Variants of a minibinder against a Streptomyces peroxiredoxin

Our target is a thioredoxin-dependent peroxiredoxin from Streptomyces.

Here is its sequence: MARGIQVGDKAPDFTLLSQAGAPVRLYDRLGDGVVVLYFYPKDETRGCTAEACAFRDSHEVFTDAGAEVIGVSSDSVHKHAAFAARHNLPFTLLSDEEGQVRKNYGVPSVLGIIPGRVTYVIDRQGTVRHVFNSLTNMDKHVDDALDVVRNIQTADPV

And here is the starting minibinder: PPYGFSDREMAIFLELLYEELKDKPEVPERTMERKVRAFSREYRLYDSQQQMIMDVVHRFKANQ

Backbone model:
């Protein structure tokens, strides 16, 4: 029985294309600081837009705390570009068209067809410090991730 | 745990369900019905909420 990534695990590495068409490797970004990595079902749906906008509205707080927000869905690079432009999303969206990264993280599906909504906070060493799974609680995805980022900064102020 | 979804949670969920059904038309109706029943038990949905989800599945399949 496969289990998903949990707190204390090393985050699986990957390289995916951003909305700008550029390759992004997770562990390269971890070299620059904490990553808030969130998986979401699909661009331009009500909940996914609300979540992306909530992360956008806290973007400066995350960057000031030394964290980068990165979103992942199975939408194409083109769809990500349109989504980011329409909603002024300042952070990276990554295209997992085959769903392999979602599968490697063990992000569950709902009804067997809806990709899950899960947020991970990953420290610079690649250790997962936080996992939150909720299809519907958009604000908690953001608020809890920020709290964890701040706790990492307080505990490891280098 | 509390029973059911709020109205906001139902709206978010139903939209996602509809969008995924559009992308996966090959999933059989009876498979979806079985999954909806299991989901409703797991999340302790009210019968009316289970029926709302079931109605989306049935309406989508009737229009294919």
């Amino acid at each position: 029985m496969a289990r998903g990534i949990q707190v204390g695990d090393k985050a699986p590495d990957f390289t995916l294309l951003s909305q700008a068409g550029a390759p992004v490797r997770l562990y390269d970004r971890l070299g620059d600081g904490v990553v808030v990595l969130y998986f979401y079902p699909k661009d331009e749906t009500r909940g996914c837009t609300a979540e992306a906008c909530a992360f956008r509205d806290s973007h400066e707080v995350f960057t000031d705390a030394g964290a980068e927000v990165i979103g992942v869905s199975s939408d194409s690079v083109h769809k990500h570009a349109a989504f980011a432009a329409r909603h002024n999303l300042p952070f990276t969206l990554l295209s997992d068209e085959e769903g392999q990264v979602r599968k490697n993280y063990g992000v569950p599906s709902v009804l067997g067809i809806i990709p899950g909504r899960v947020t991970y906070v990953i420290d610079r060493q690649g250790t997962v410090r936080h996992v939150f799974n909720s299809l519907t609680n958009m604000d908690k995805h953001v608020d809890d991730a920020l709290d964890v980022v701040r706790n990492i900064q307080t505990a490891d102020p280098v | 745990p509390p029973y059911g979804f709020s109205d906001r949670e139902m709206a978010i969920f139903l939209e996602l369900l509809y969008e995924e059904l559009k992308d996966k038309p090959e999933v059989p109706e009876r498979t979806m019905e079985r999954k909806v029943r299991a989901f409703s038990r797991e999340y302790r949905l009210y019968d009316s909420q289970q029926q709302m989800i079931m109605d989306v599945v049935h309406r989508f399949k009737a229009n294919q």

Everything we say about structure and binding here is computed rather than measured.

We begin in the binder's first helix with D23Q, which is predicted to leave affinity about where it was. D23 forms a salt bridge with the target's K42, whereas glutamine only grazes that lysine. The bridge seems to be worth little in this setting, and we keep the starting design.

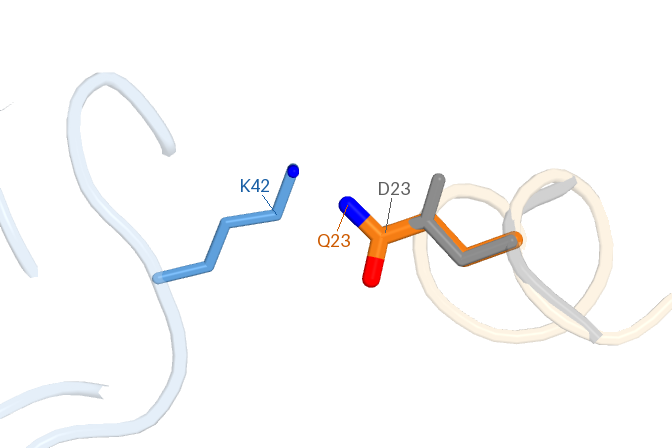
D23Q is shown beside target K42, with the old side chain gray, the new one orange and the target's residues blue. Dashes in these pictures mark polar contacts in a single prediction; only those that persist from model to model count as bonds in the text.

For the E20A variant, in the same helix, predicted affinity improves greatly. E20 pairs with target K42 and lies against target I113, I114 and P115. Alanine keeps only the two isoleucines. Meanwhile the binder's E19 picks up a salt bridge to K42, and its K24 loses a hydrogen bond to the I113 backbone. A small, uncharged residue probably suits this greasy loop better, especially when a neighbor can supply the charge. This mutant becomes the running best.

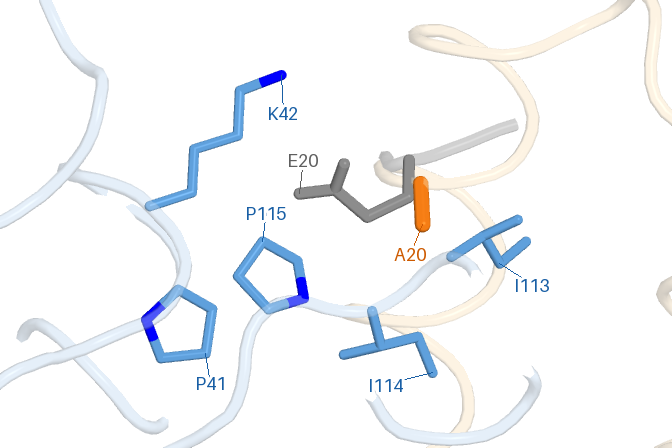
E20A is shown with target P41, K42, I113, I114 and P115.

A20G+K35R, with one edit in each of the first two helices, is expected to leave the binder better able to bind. Glycine hardly reaches target I113, and binder L17 loses touch with target I114. At position 35, lysine rests against target L111 and G112, while arginine stays on L111 and hydrogen-bonds to its backbone. That bond is a plausible source of the gain, but we cannot separate the edits. We carry both forward in the new running best.

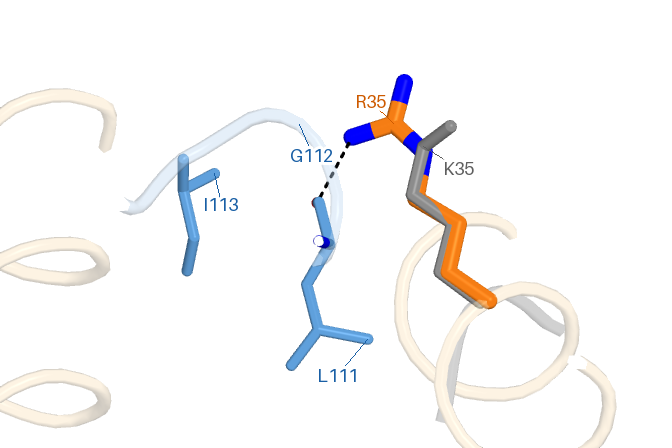
K35R is shown with target L111, G112 and I113.

L21K, in the first helix, is predicted to render the binder far less potent than the running best. Leucine sits against target I113. The lysine mutant cannot be placed reliably on the target, so we have no new contacts to read, though a charge would presumably be unwelcome beside isoleucine. L21 stays.

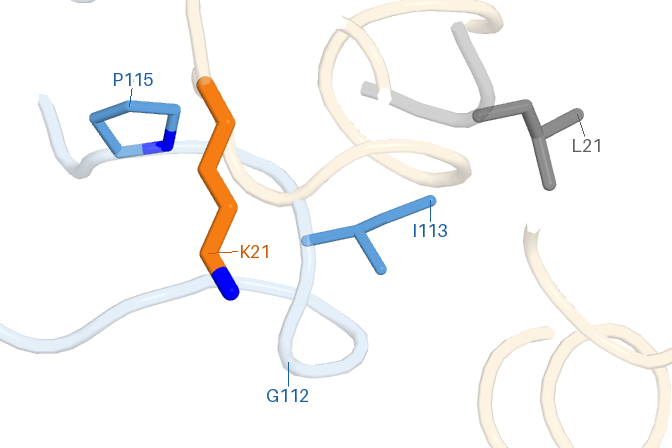
L21K, laid onto the earlier design's pose, is shown with target G112, I113 and P115.

With K24H, in the binder's loop, the modelled interaction is essentially undisturbed. Lysine and histidine both lean on target I113, so either seems able to provide this contact. The running best stands.

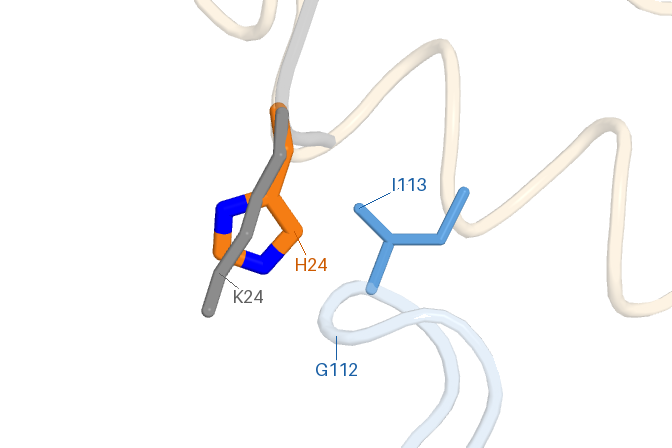
K24H is shown with target G112 and I113.

Back in the first helix, the E15H mutation compromises predicted affinity. Glutamate lies against target T45 and R46 and hydrogen-bonds to the R46 backbone. Histidine keeps only T45, and binder I12 and E19 lose their packing against target R46 and K42, respectively. A carboxylate is a good acceptor for a backbone NH, and the ring apparently cannot stand in for it. We keep E15.

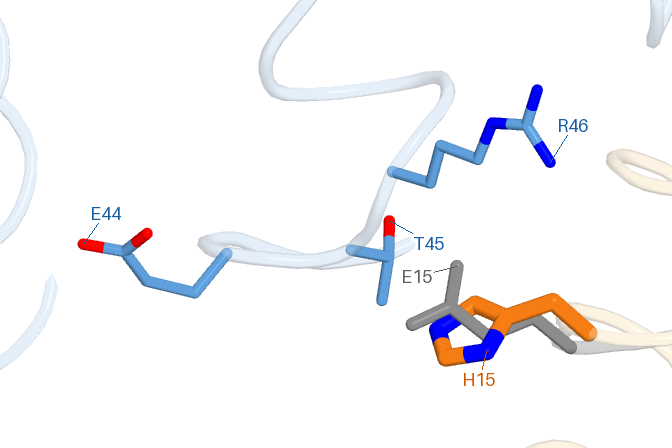
E15H is shown with target E44, T45 and R46.

For E15L+M32T, computed affinity declines sharply. Leucine still touches target R46, but its side chain cannot hydrogen-bond, and it loses target T45. Binder I12 also comes away from R46. In the second helix, M32 covers target L111 and I113, whereas threonine finds no lasting contact. Two patches suffer at once, so either edit could be responsible, and we take neither.

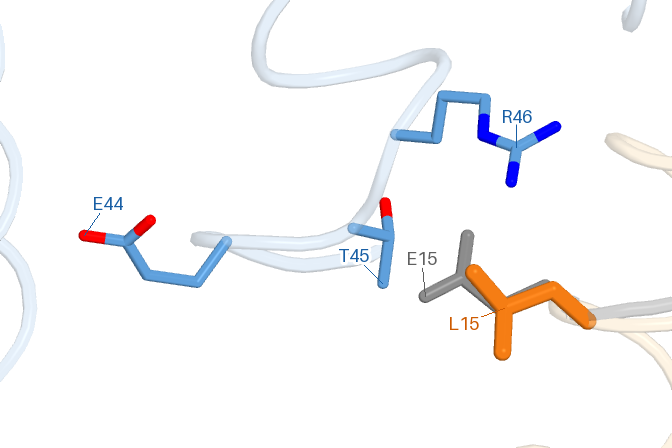
E15L is shown with target E44, T45 and R46.

I12M, in the first helix, is expected to leave the binder about as able to bind as before. Methionine keeps isoleucine's contacts with target R46, G47 and M138 and adds T136, while binder E15 gains a salt bridge to R46. The contacts do not explain why these additions bring no clear benefit. We stay with I12.

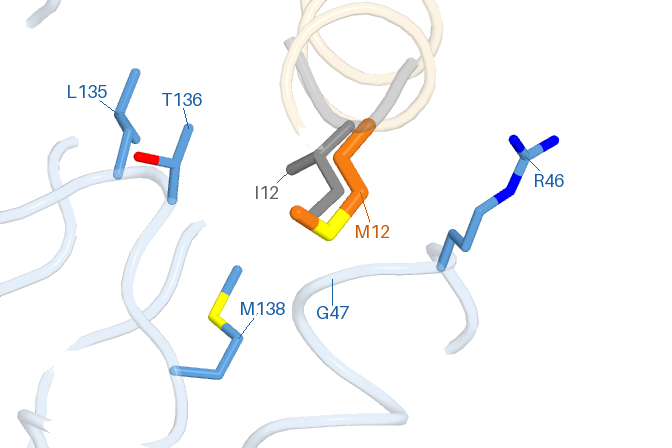
I12M is shown with target R46, G47, L135, T136 and M138.

E9R+L21M, both in the first helix, is predicted to make the binder less potent than the running best. Arginine touches and hydrogen-bonds to target T136, as glutamate does, and methionine takes over leucine's contact with target I113. With the same partners before and after, we have no evident cause for the decline. Both edits are dropped.

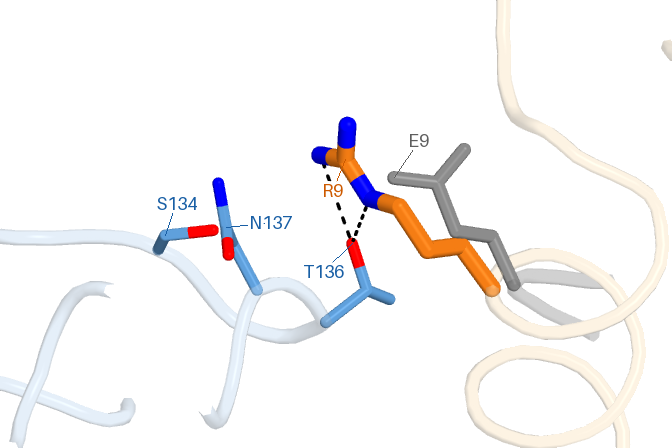
E9R is shown with target S134, T136 and N137.

Due to E19D+K24T, the modelled interaction is undermined. In the first helix, aspartate still touches target K42 but loses glutamate's salt bridge. In the loop, threonine keeps lysine's contact with target I113. Aspartate is one carbon shorter, so reach may be the problem, although K24T could contribute. Neither goes forward.

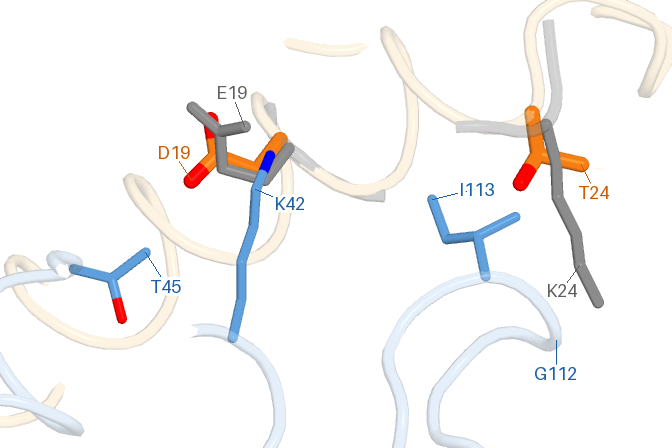
E19D+K24T is shown with target K42, T45, G112 and I113.

The E15L+V36L mutant severely compromises predicted affinity. This time L15 has no stable hold on the target, so the packing against target T45 and R46 and the backbone hydrogen bond are gone. In the second helix, V36 rests on target L111, which the larger leucine only brushes. Both mutants containing E15L fare badly, which casts suspicion on that edit without isolating it. The running best is unchanged.

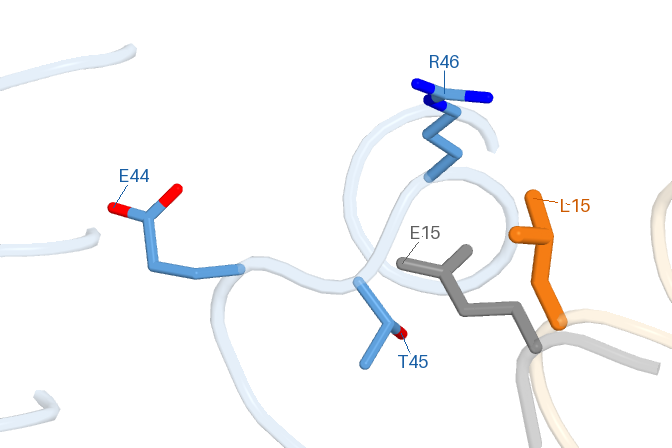
E15L is shown beside target E44, T45 and R46.

For E15A+L16V, predicted affinity falls steeply. Alanine maintains none of glutamate's target contacts. Next door in the first helix, L16 nestles among target P41, T45, I114 and L135, and valine reaches only I114. Binder E19 also stops packing against target K42. We appear to have lost a polar anchor and a hydrophobic one together, and we keep neither edit.

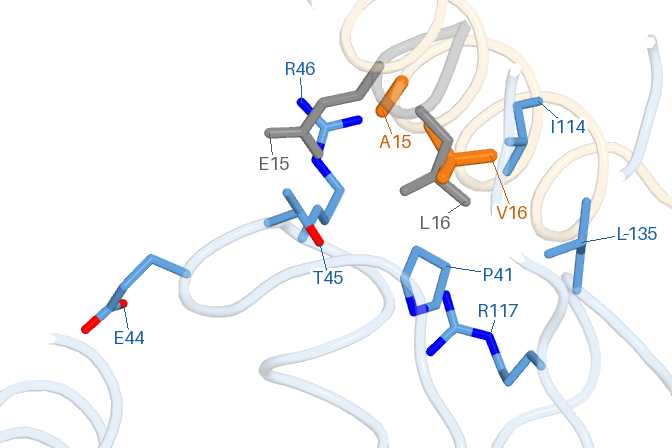
E15A+L16V is shown with target P41, E44, T45, R46, I114, R117 and L135.

In the second helix, M32L+R35M is expected to leave the binder less able to bind. L32 holds on to target I113 but loses L111. M35 lies against target L111 and G112, without arginine's backbone hydrogen bond. Each edit gives up something at L111, so both may matter. M32 and R35 remain.

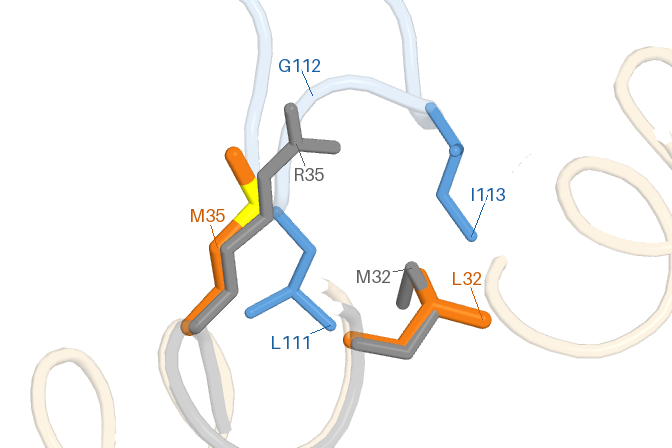
M32L+R35M is shown with target L111, G112 and I113.

L16T is computed to render the binder less potent than the running best. Threonine keeps target P41 and I114 but loses T45 and L135, and binder I12 slips off target R46. As a single edit, this suggests that a shorter, more polar side chain fills leucine's pocket poorly. We keep L16.

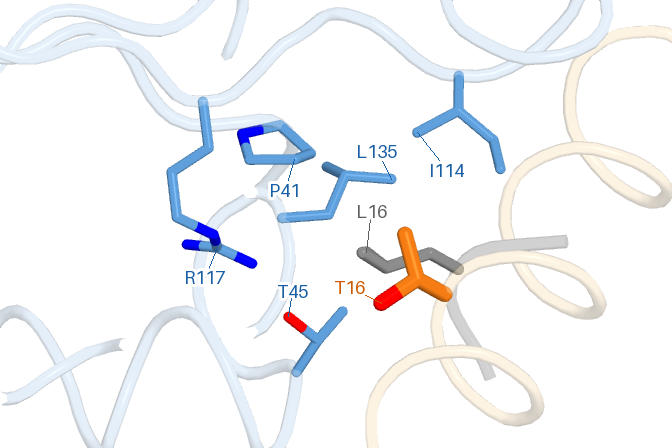
L16T is shown with target P41, T45, I114, R117 and L135.

With E9K, the predicted interaction is much the same. Lysine still touches target T136 but loses the hydrogen bond, so neither that bond nor the negative charge seems essential. This hints that L21M was the costly half of E9R+L21M, though lysine and arginine need not behave alike. E9 stays.

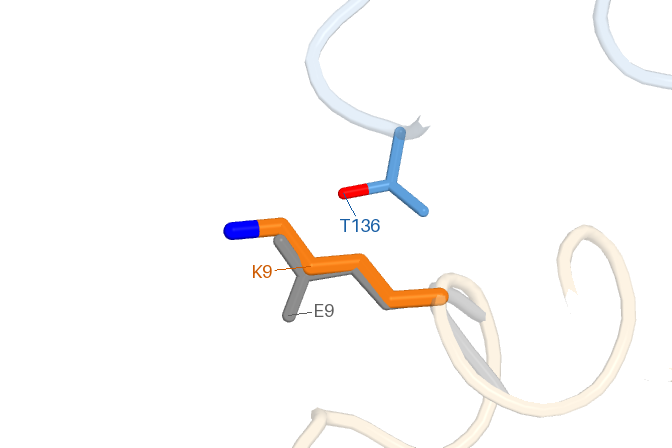
E9K is shown with target T136.

The E15Q+R35S mutant lowers predicted affinity. Glutamine preserves the contact with target T45 and the hydrogen bond to the R46 backbone, but no longer packs against R46. Serine touches target L111 without bonding to its backbone. The cost could come from either position, and we adopt neither edit.

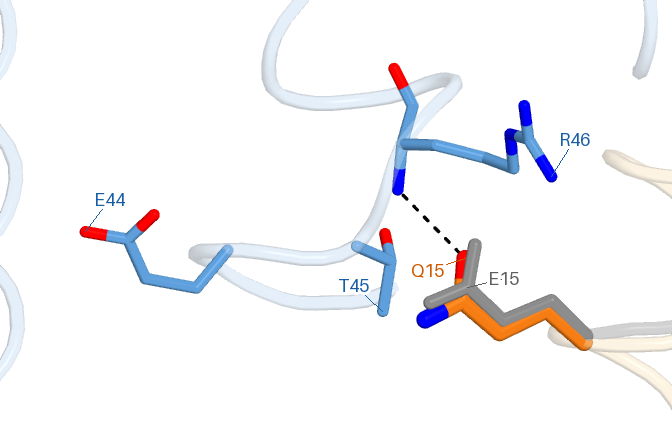
E15Q is shown with target E44, T45 and R46.

For L16K, modelled affinity declines greatly. Lysine keeps target I114 and L135 and even hydrogen-bonds to T45, but it loses P41 and brings its positive charge near the target's R117. Its neighbors shift too: binder I12 loses target R46, binder E15 loses T45, and binder E19 trades packing on target K42 for T45. Burying a charge near a like charge probably costs more than the new bond repays. Leucine remains.

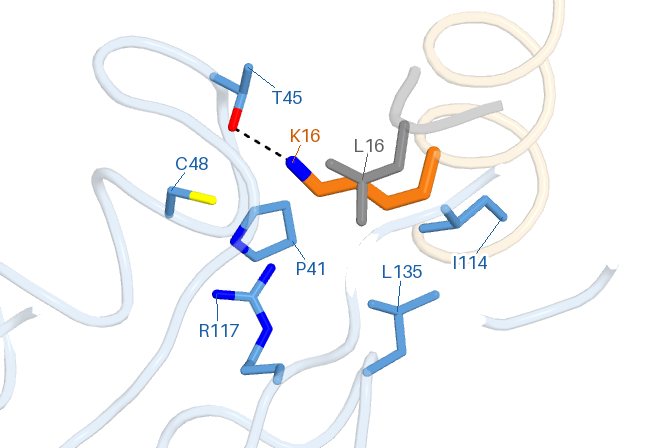
L16K is shown with target P41, T45, C48, I114, R117 and L135.

R35I is expected to leave the binder far less able to bind. Isoleucine still touches target L111, but the backbone hydrogen bond disappears, and binder M32 and V36 both lose L111. The mutants with methionine or serine here also lack that bond and suffer less, so the branched isoleucine may additionally disturb the surrounding packing. We keep arginine.

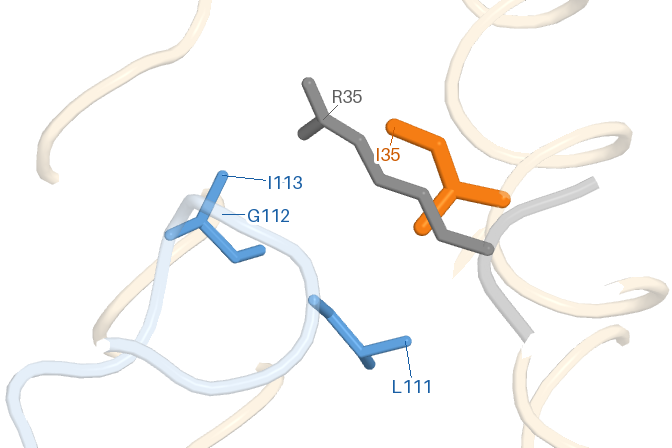
R35I is shown with target L111, G112 and I113.

The best design overall is therefore the one produced by A20G+K35R. It differs from the start by E20G+K35R and is predicted to bind far better, with a confidently modelled interface.

Here is its sequence: PPYGFSDREMAIFLELLYEGLKDKPEVPERTMERRVRAFSREYRLYDSQQQMIMDVVHRFKANQ

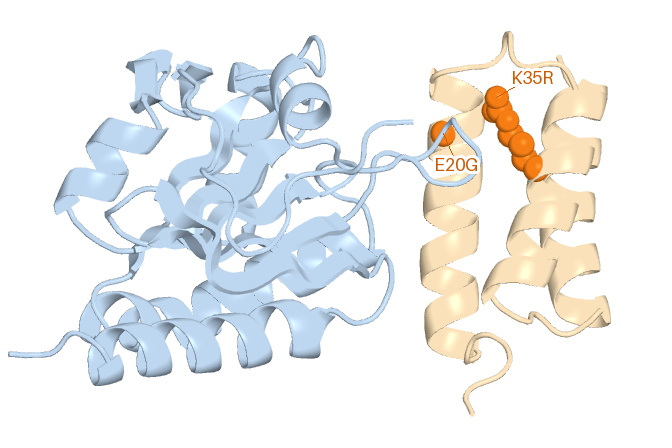
The whole final complex is shown with the target pale blue, the binder pale orange and the side chains that differ from the start as orange spheres.

So what does this target want? On the binder's first helix, the predictions favor leucine at 16, filling the pocket of target P41, T45, I114 and L135, and glutamate at 15, bonded to the target's R46 backbone. They favor a small, uncharged residue at 20 and leucine at 21, both by target I113, and probably an acid at 19 long enough to reach target K42. On the second helix, they favor arginine at 35 for the target's L111 backbone, with M32 and V36 packed alongside, although those two are changed only in paired edits. Binder F13 and F39 also contact L111 but are untested.

Binder positions 9, 12, 23 and 24 each tolerate at least one substitution. What the predictions tell us to avoid is lysine at 16 or 21, a shorter side chain at 16, glutamate at 20, and replacements at 15 or 35 that give up the hydrogen bonds to the target's backbone.